# Design review: a nanobody against a Pyricularia cyanovirin-N domain protein

The target is a cyanovirin-N domain-containing protein from the fungus Pyricularia, and the sequence may represent just one domain. The binder is a 120-residue nanobody.

Target sequence: MKLLHLTLTTAASLSATVQACAHFWGYITHSPIMGDTMDAGSEMVDDGRVVCSNSWSLRLEGDRFIYGCLPGYSLSVAKNGRDARYHAHGDDYTFGLGARSEKYCCIGACDDKGVKISCTDYSWDHWEFC

Starting nanobody: QVQLQESGGGLVQPGGSLRLSCAASGLTGSITLMSWYRQAPGKERELVATTSFVRGVSQYADSVKGRFTISRDNAKNTVSLQMNSLKPEDTAVYYCNLLVLSGGRRVEYWGQGTQVTVSS

Predicted complex (target, then binder):
């Protein structure tokens, strides 16, 4: 459920706060042989609008994945999936992220036709400002 | 444009040896993994061996352990597969696979394949 909040203050009228509901989801796979990867399709949807997407751009700078974003927005996620840093509406926000789980990463098939490597996923499906 | 050029396939008797080679060109990034896959008629493609250009480790399918050796030349962006003690069940088209990480994304490229036939 997206909730739009807009703070409007006037001397003669009701103050209305409209809070934008933001939805941010994705996952990072940590592989002992390939390093940290993030597949396409991770997006920040702010007030029903995609404002950042790793399909538009994704860079790895130091310990953070940097998303492509619309003007006035920025978004980065720590390689270990522990937090996101989001700039929107003139303010900076930090979110805790990530359920840690173990899985097999596979080179080729995930059966006797390939090789299984133990990997870690850091995944999130985060709602904020609602 | 990334291209993979495989070579070294052919016909060999059981117990014999072959060496496959694959060279990558046209890269815009650094290689993370190169791998050999194979596909026999009527079968699914399966991994044979993989080697990390970053971590220096190699992995093998159980069916080829002790008989096949993968090696790499980082300067030439080349991987080789030494195949010893070949068996008829090793008959397949062998494919080179290249994996590159770009900004945390996996990008894979495939060669056209080279035929290996092990027959009396």
């Amino acid at each position: 459920m997206k909730l739009l909040h807009l703070t409007l203050t006037t001397a003669a009228s009701l103050s209305a706060t409209v809070q934008a509901c933001a939805h941010f989801w994705g996952y990072i796979t940590h592989s002992p042989i390939m390093g940290d990867t993030m597949d396409a399709g991770s997006e920040m949807v702010d007030d029903g609008r995609v404002v950042c997407s790793n399909s538009w751009s994704l860079r790895l700078e130091g310990d953070r994945f940097i998303y492509g974003c619309l003007p006035g927005y920025s978004l980065s996620v720590a390689k270990n999936g522990r937090d996101a840093r989001y700039h929107a509406h003139g303010d900076d926000y930090t979110f805790g992220l990530g359920a840690r789980s173990e899985k097999y990463c596979c080179i080729g098939a995930c059966d006797d036709k390939g090789v299984k490597i133990s990997c870690t996923d850091y995944s999130w499906d985060h709602w904020e400002f609602c | 444009q990334v291209q993979l050029q495989e070579s070294g396939g052919g016909l060999v008797q059981p117990g014999g040896s072959l060496r496959l080679s694959c060279a990558a060109s046209g890269l815009t990034g650094s290689i993370t993994l190169m791998s050999w896959y194979r596909q026999a008629p009527g079968k699914e493609r399966e991994l044979v061996a993989t080697t990390s250009f970053v971590r220096g480790v190699s992995q093998y399918a159980d069916s080829v352990k002790g008989r096949f050796t993968i090696s790499r030349d980082n300067a030439k962006n080349t991987v080789s597969l030494q195949m010893n003690s070949l068996k008829p069940e090793d008959t397949a088209v062998y494919y080179c696979n290249l994996l590159v990480l770009s900004g945390g994304r996996r990008v894979e490229y495939w060669g056209q394949g080279t035929q290996v036939t092990v027959s009396s």

The site combines the target's Pro32 to Asp39 stretch, which includes the hydrophobic Ile33 and Met34, with a patch around Ile107, Val115 and Ile117. Target Asn54, Leu58, Leu60 and Phe65 also belong to it. Numbering is sequential along each chain and follows no antibody scheme.

All structures and binding outcomes here come from a prediction model, not from measurement. Each round mutates the baseline, meaning the best design so far.

## CDR2 and the target's isoleucines

In round 1, the binder with V57F is predicted to outbind the baseline. Its Val57 only grazes target Ile33, whereas Phe57 packs against both Ile33 and Ile117, suggesting that the larger ring bridges these hydrophobic side chains. Elsewhere, binder Arg106 gains packing on target Met34 and Thr37, while contacts with Lys113 and Leu101's contact with Thr37 disappear. V57F is carried forward.

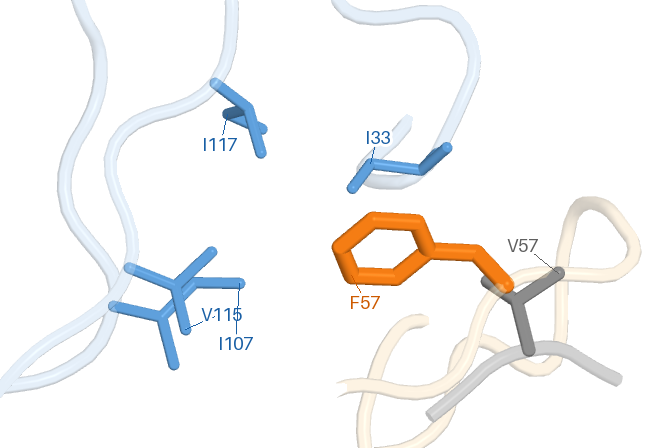
V57F near target Ile33 and Ile117, with the old side chain gray, the new one orange and target residues blue. These views use one predicted model apiece and draw its polar contacts as dashes; the text goes by what most predictions agree on, which may be fewer bonds.

Consider R55N, in round 2. Predicted affinity is about level with the baseline. In CDR2, Arg55 packs on target Pro32 and Ile33, and Asn55 trades that for a hydrogen bond to the Pro32 backbone. The exchange appears roughly even, so the baseline stands.

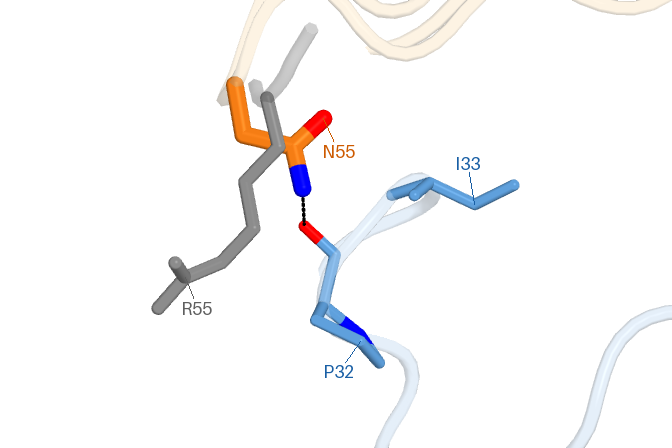
R55N beside target Pro32 and Ile33.

## CDR3 and its neighbours along Met34 to Met38

Round 3's G104D is likely very detrimental to binding. In CDR3, Gly104 forms a backbone-to-backbone hydrogen bond with target Met38, but with Asp104 the model cannot place the binder reliably. This close backbone approach may leave little tolerance for a side chain. Gly104 stays.

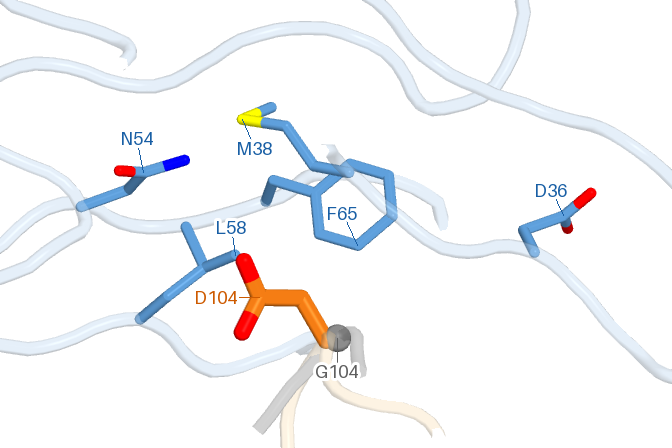
G104D laid onto the earlier design's pose, near target Asp36, Met38, Asn54, Leu58 and Phe65.

In round 4, the binder with T32V, R55K, S58T and R106F is predicted to underperform the baseline badly. Beforehand, Thr32 in CDR1 rests on target Met34, Arg55 lies against Pro32 and Ile33, and Ser58 in CDR2 has no stable contact. Arg106 in CDR3 both packs and hydrogen-bonds along the target's Met34 to Thr37 segment. The variant has no dependable pose, and this round cannot assign blame to any one mutation. The set is dropped.

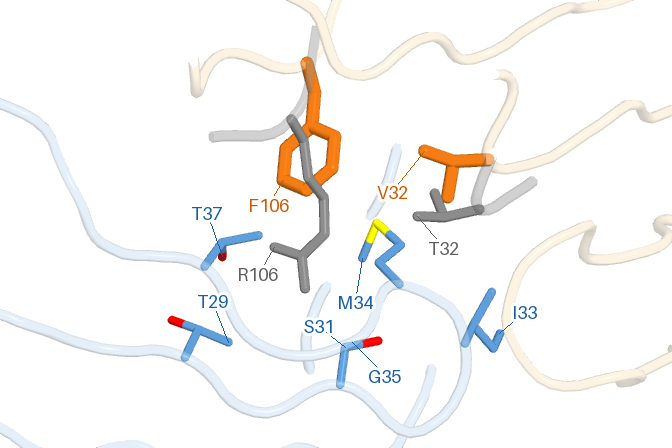
R106F and T32V near target Ile33, Met34, Gly35 and Thr37.

Round 5 takes R106F alone, and predicted affinity rises above the baseline. Phe106 gives up arginine's hydrogen bonds to target Thr37 and the backbone of Met34 and Gly35, but still packs on Met34 and Thr37. A nonpolar ring may cover this surface without the cost of stripping water from a charged group. R106F is kept, and round 4's loss presumably reflects the other mutations or their combination.

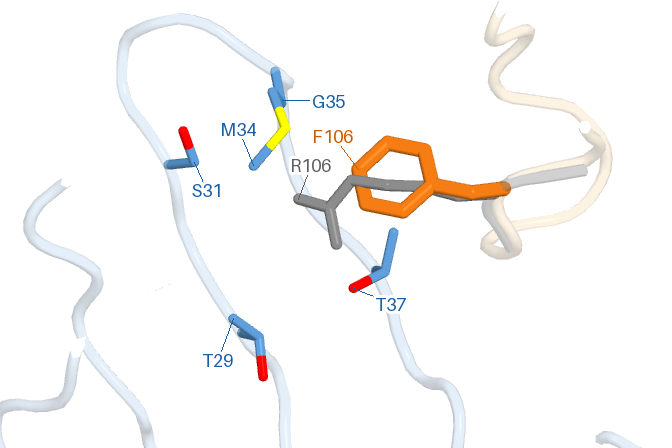
R106F beside target Met34, Gly35 and Thr37.

Round 6 combines S30P and T32R in CDR1 with R55V and G56D in CDR2, which together are likely beneficial for binding. Binder Arg32 packs on target Met34 as threonine did, and Val55 keeps Ile33 but leaves Pro32. Positions 30 and 56 make no lasting contact before or after. Binder Leu99 gains packing on Met34 and Val54 loses Ile33, while Phe106 adds packing on Asp36 and a hydrogen bond from its own backbone to Thr37. CDR3 may be better seated, but no single mutation can be credited. All four join the baseline.

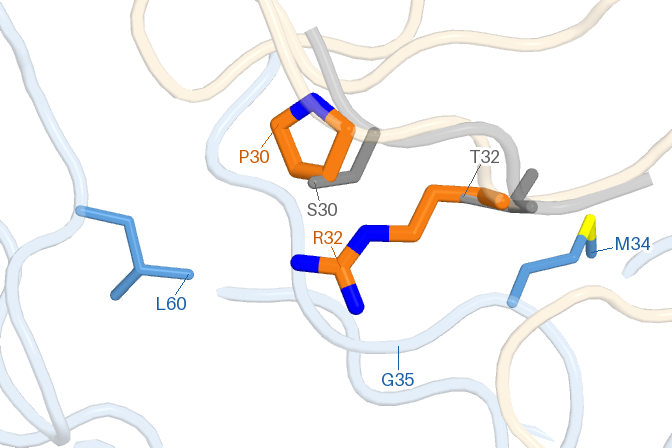
T32R and S30P with target Met34, Gly35 and Leu60.

In round 7, the binder with R105D is expected to fall far short of the baseline. Arg105 in CDR3 hydrogen-bonds to the backbone of target Asn54, whereas Asp105 merely brushes Thr37 and Met38. Neighbouring Phe106 also loses its Asp36 contact and its bond to Thr37. Aspartate is short and cannot donate to a backbone carbonyl, so the loop plausibly loses a tether. Arg105 stays.

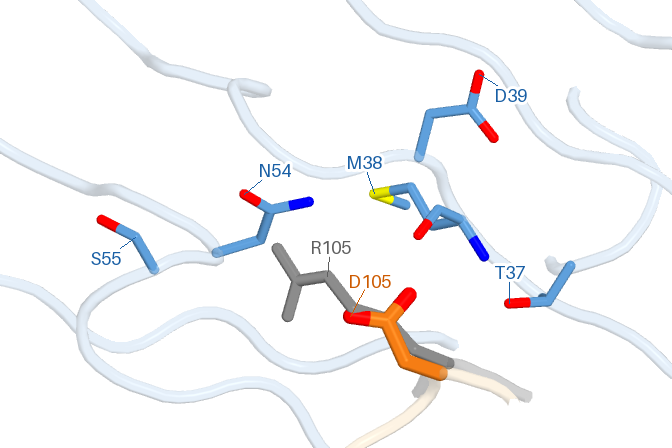
R105D near target Thr37, Met38, Asp39 and Asn54.

Consider F106A, in round 8. Modelled affinity drops below the baseline. Ala106 retains only the packing on target Thr37, losing Met34, Asp36 and the hydrogen bond. Binder Arg32 gains a bond to the Met34 backbone, but this apparently cannot replace the surface the ring covers. Phe106 is retained.

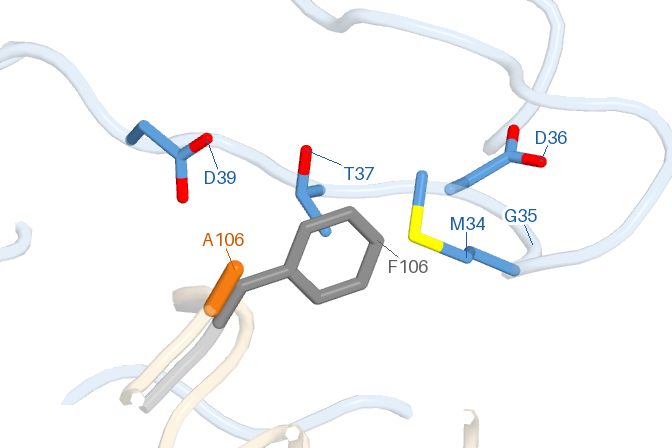
F106A beside target Met34, Asp36 and Thr37.

Round 9's Q59L, G103P, R105M and F106I are together likely to harm binding severely. In the baseline, Gln59 in CDR2 packs on target Val115 and Gly103 in CDR3 skims Leu58, while Arg105 and Phe106 hold the contacts described above. No credible complex emerges for the variant. Losing the Asn54 bond would fit round 7, but the effects cannot be separated, and the set is discarded.

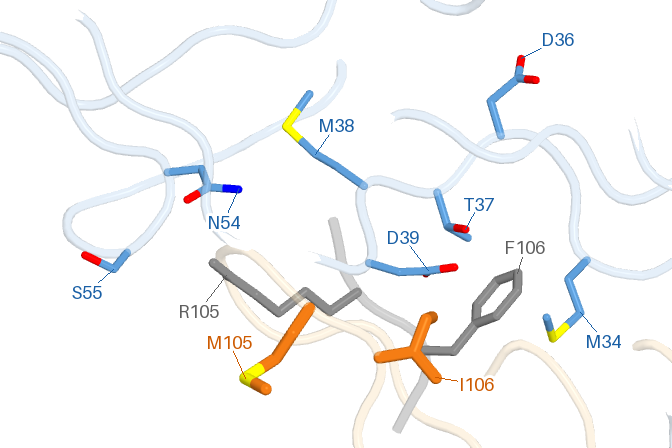
F106I and R105M near target Met34, Asp36, Thr37 and Asn54.

In round 10, the binder with R105G is predicted to underperform the baseline by a wide margin. Like aspartate, Gly105 loses the bond to target Asn54 and only grazes Thr37 and Met38, and Phe106 sheds the same contacts. Since glycine is uncharged, the shared problem is probably the missing arginine, not simply an added negative charge. The baseline is unchanged.

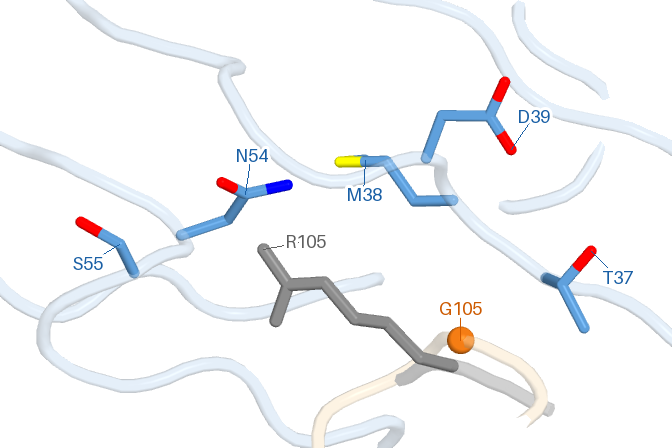
R105G near target Thr37, Met38 and Asn54.

Round 11 brings L99I, and computed affinity is raised relative to the baseline. Both side chains pack from CDR3 onto target Met34, and binder Phe57 regains a contact with Ile117 that had lapsed. Isoleucine's earlier branching may subtly adjust the fit, though the local contacts do not explain the gain. L99I is carried forward.

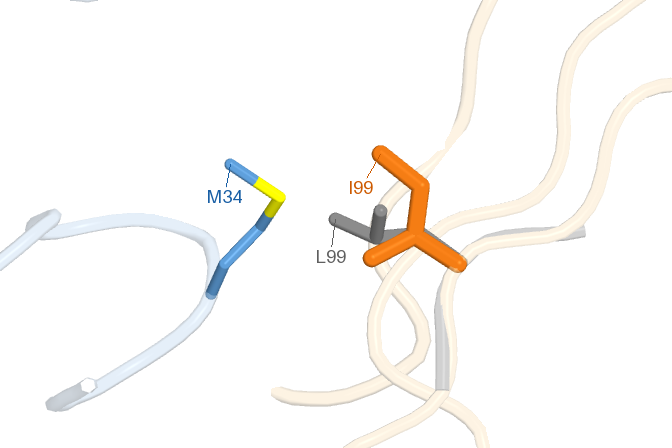
L99I against target Met34.

Round 12's G104L is likely to be strongly detrimental to binding. Leu104 keeps glycine's backbone hydrogen bonds to target Thr37 and Met38 and adds packing on Leu58, Arg59 and Phe65, while binder Leu47 picks up Val115. However, binder Leu101 loses Leu60, and Phe106 loses its Asp36 contact and Thr37 bond. Together with G104D, this suggests that a side chain here disturbs the loop, even when it finds hydrophobic partners. Gly104 stays.

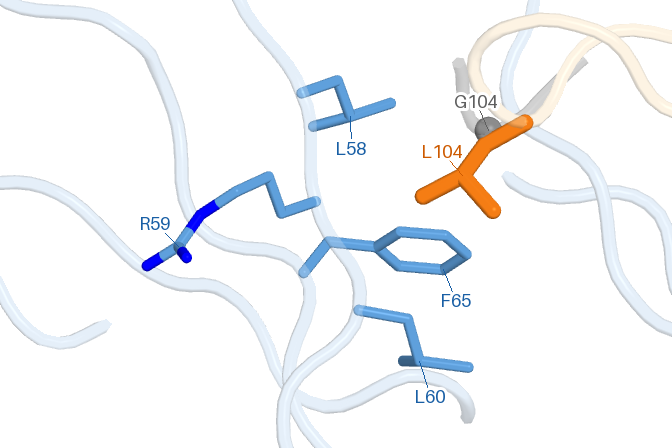
G104L among target Leu58, Arg59, Leu60 and Phe65.

In round 13, the binder with F106Y is expected to bind less well than the baseline. Tyr106 still packs on target Met34 and Thr37 and adds hydrogen bonds to the Met34 and Gly35 backbone, but loses the Asp36 packing and the Thr37 bond. Arginine bonds to the same backbone and also trails phenylalanine, so a polar tip seems not to pay for itself here. Phe106 remains.

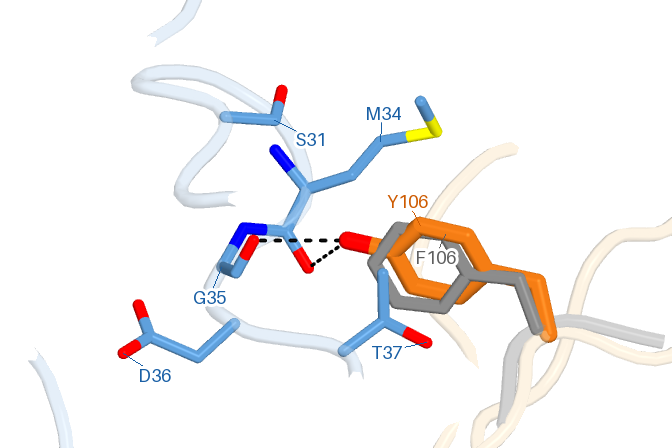
F106Y beside target Met34, Gly35, Asp36 and Thr37.

## The hydrophobic patch and the surrounding loops

Consider the reversion F57V, in round 14. Predicted affinity is lower than the baseline's. Val57 loses target Ile117 and is left only skimming Ile33. Binder Leu33 and Val54 gain packing on Ile33, and Leu47 on Val115, yet these apparently do not compensate. The result agrees with round 1, and Phe57 is kept.

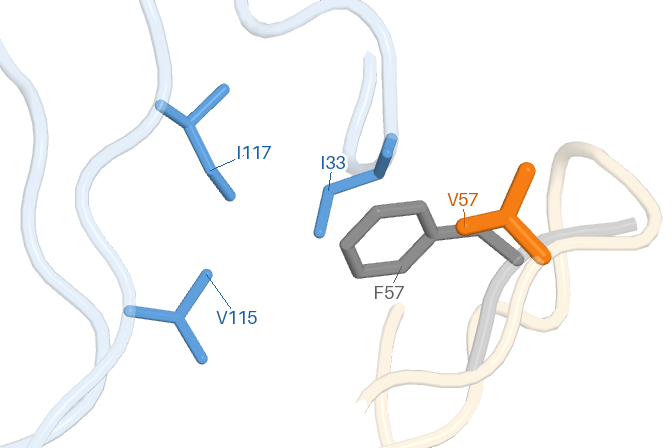
F57V near target Ile33, Val115 and Ile117.

Round 15's L33F, S52R, G103A and G104N are together likely very detrimental to binding. In the baseline, Leu33 in CDR1 packs on target Met34 and Ile107, and Ser52 in CDR2 touches Ile33 and hydrogen-bonds to its backbone. Gly103 skims Leu58, and Gly104 bonds to Thr37 and Met38. Every mutation adds bulk, and the model finds no trustworthy placement. G104N is a suspect given rounds 3 and 12, but it is not isolated, and none of the set is kept.

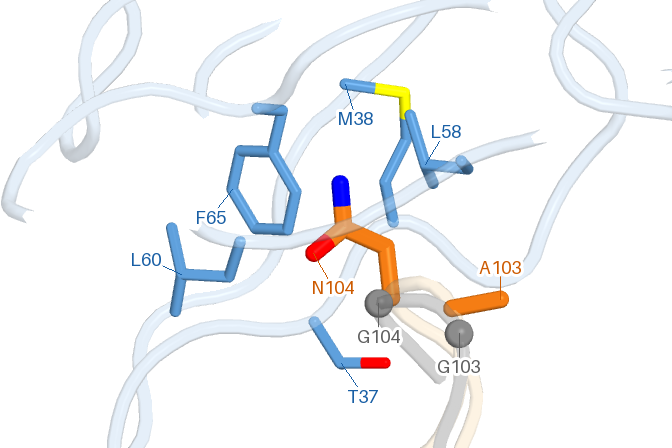
G104N and G103A laid onto the earlier design's pose, near target Thr37, Met38, Leu58, Leu60 and Phe65.

## The design as a whole

The best design is the one from round 11, carrying S30P, T32R, R55V, G56D, V57F, L99I and R106F. It is predicted to bind far better than the starting nanobody, and its interface is modelled with confidence.

Final nanobody: QVQLQESGGGLVQPGGSLRLSCAASGLTGPIRLMSWYRQAPGKERELVATTSFVVDFSQYADSVKGRFTISRDNAKNTVSLQMNSLKPEDTAVYYCNLIVLSGGRFVEYWGQGTQVTVSS

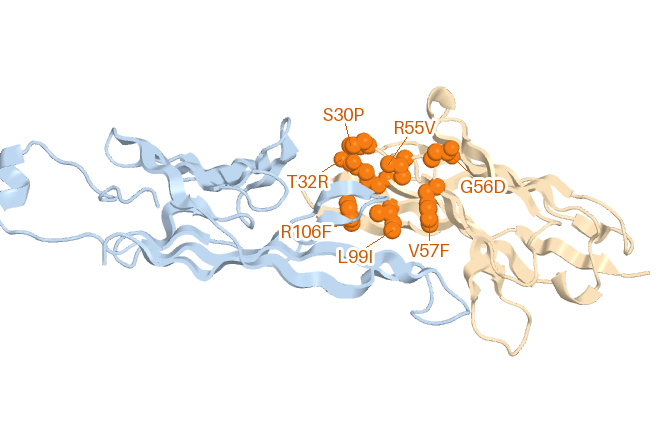
The whole final complex, with the target pale blue, the binder pale orange and side chains that differ from the start as orange spheres.

## What this target wants

The predictions favor hydrophobic cover for target Ile33 and Met34. Phenylalanine at binder position 57 spans Ile33 and Ile117 where valine falls short. On Met34, they favor isoleucine over leucine at 99, and phenylalanine over arginine, alanine or tyrosine at 106. Position 55 appears more tolerant, and the value of Pro30, Arg32, Val55 and Asp56 is known only as a group.

Binder Leu33, Tyr37, Leu47, Thr50 and Gln59 contact the target's Ile107 to Val115 region, and Ser52 bonds to the Ile33 backbone, though none is tested alone.

In CDR3, the predictions strongly favor keeping Gly104 against target Thr37 and Met38, and Arg105 reaching the Asn54 backbone. They argue against adding a side chain at 104, shortening 105, or shrinking the ring at 106 or making it polar, even when the change brings new contacts.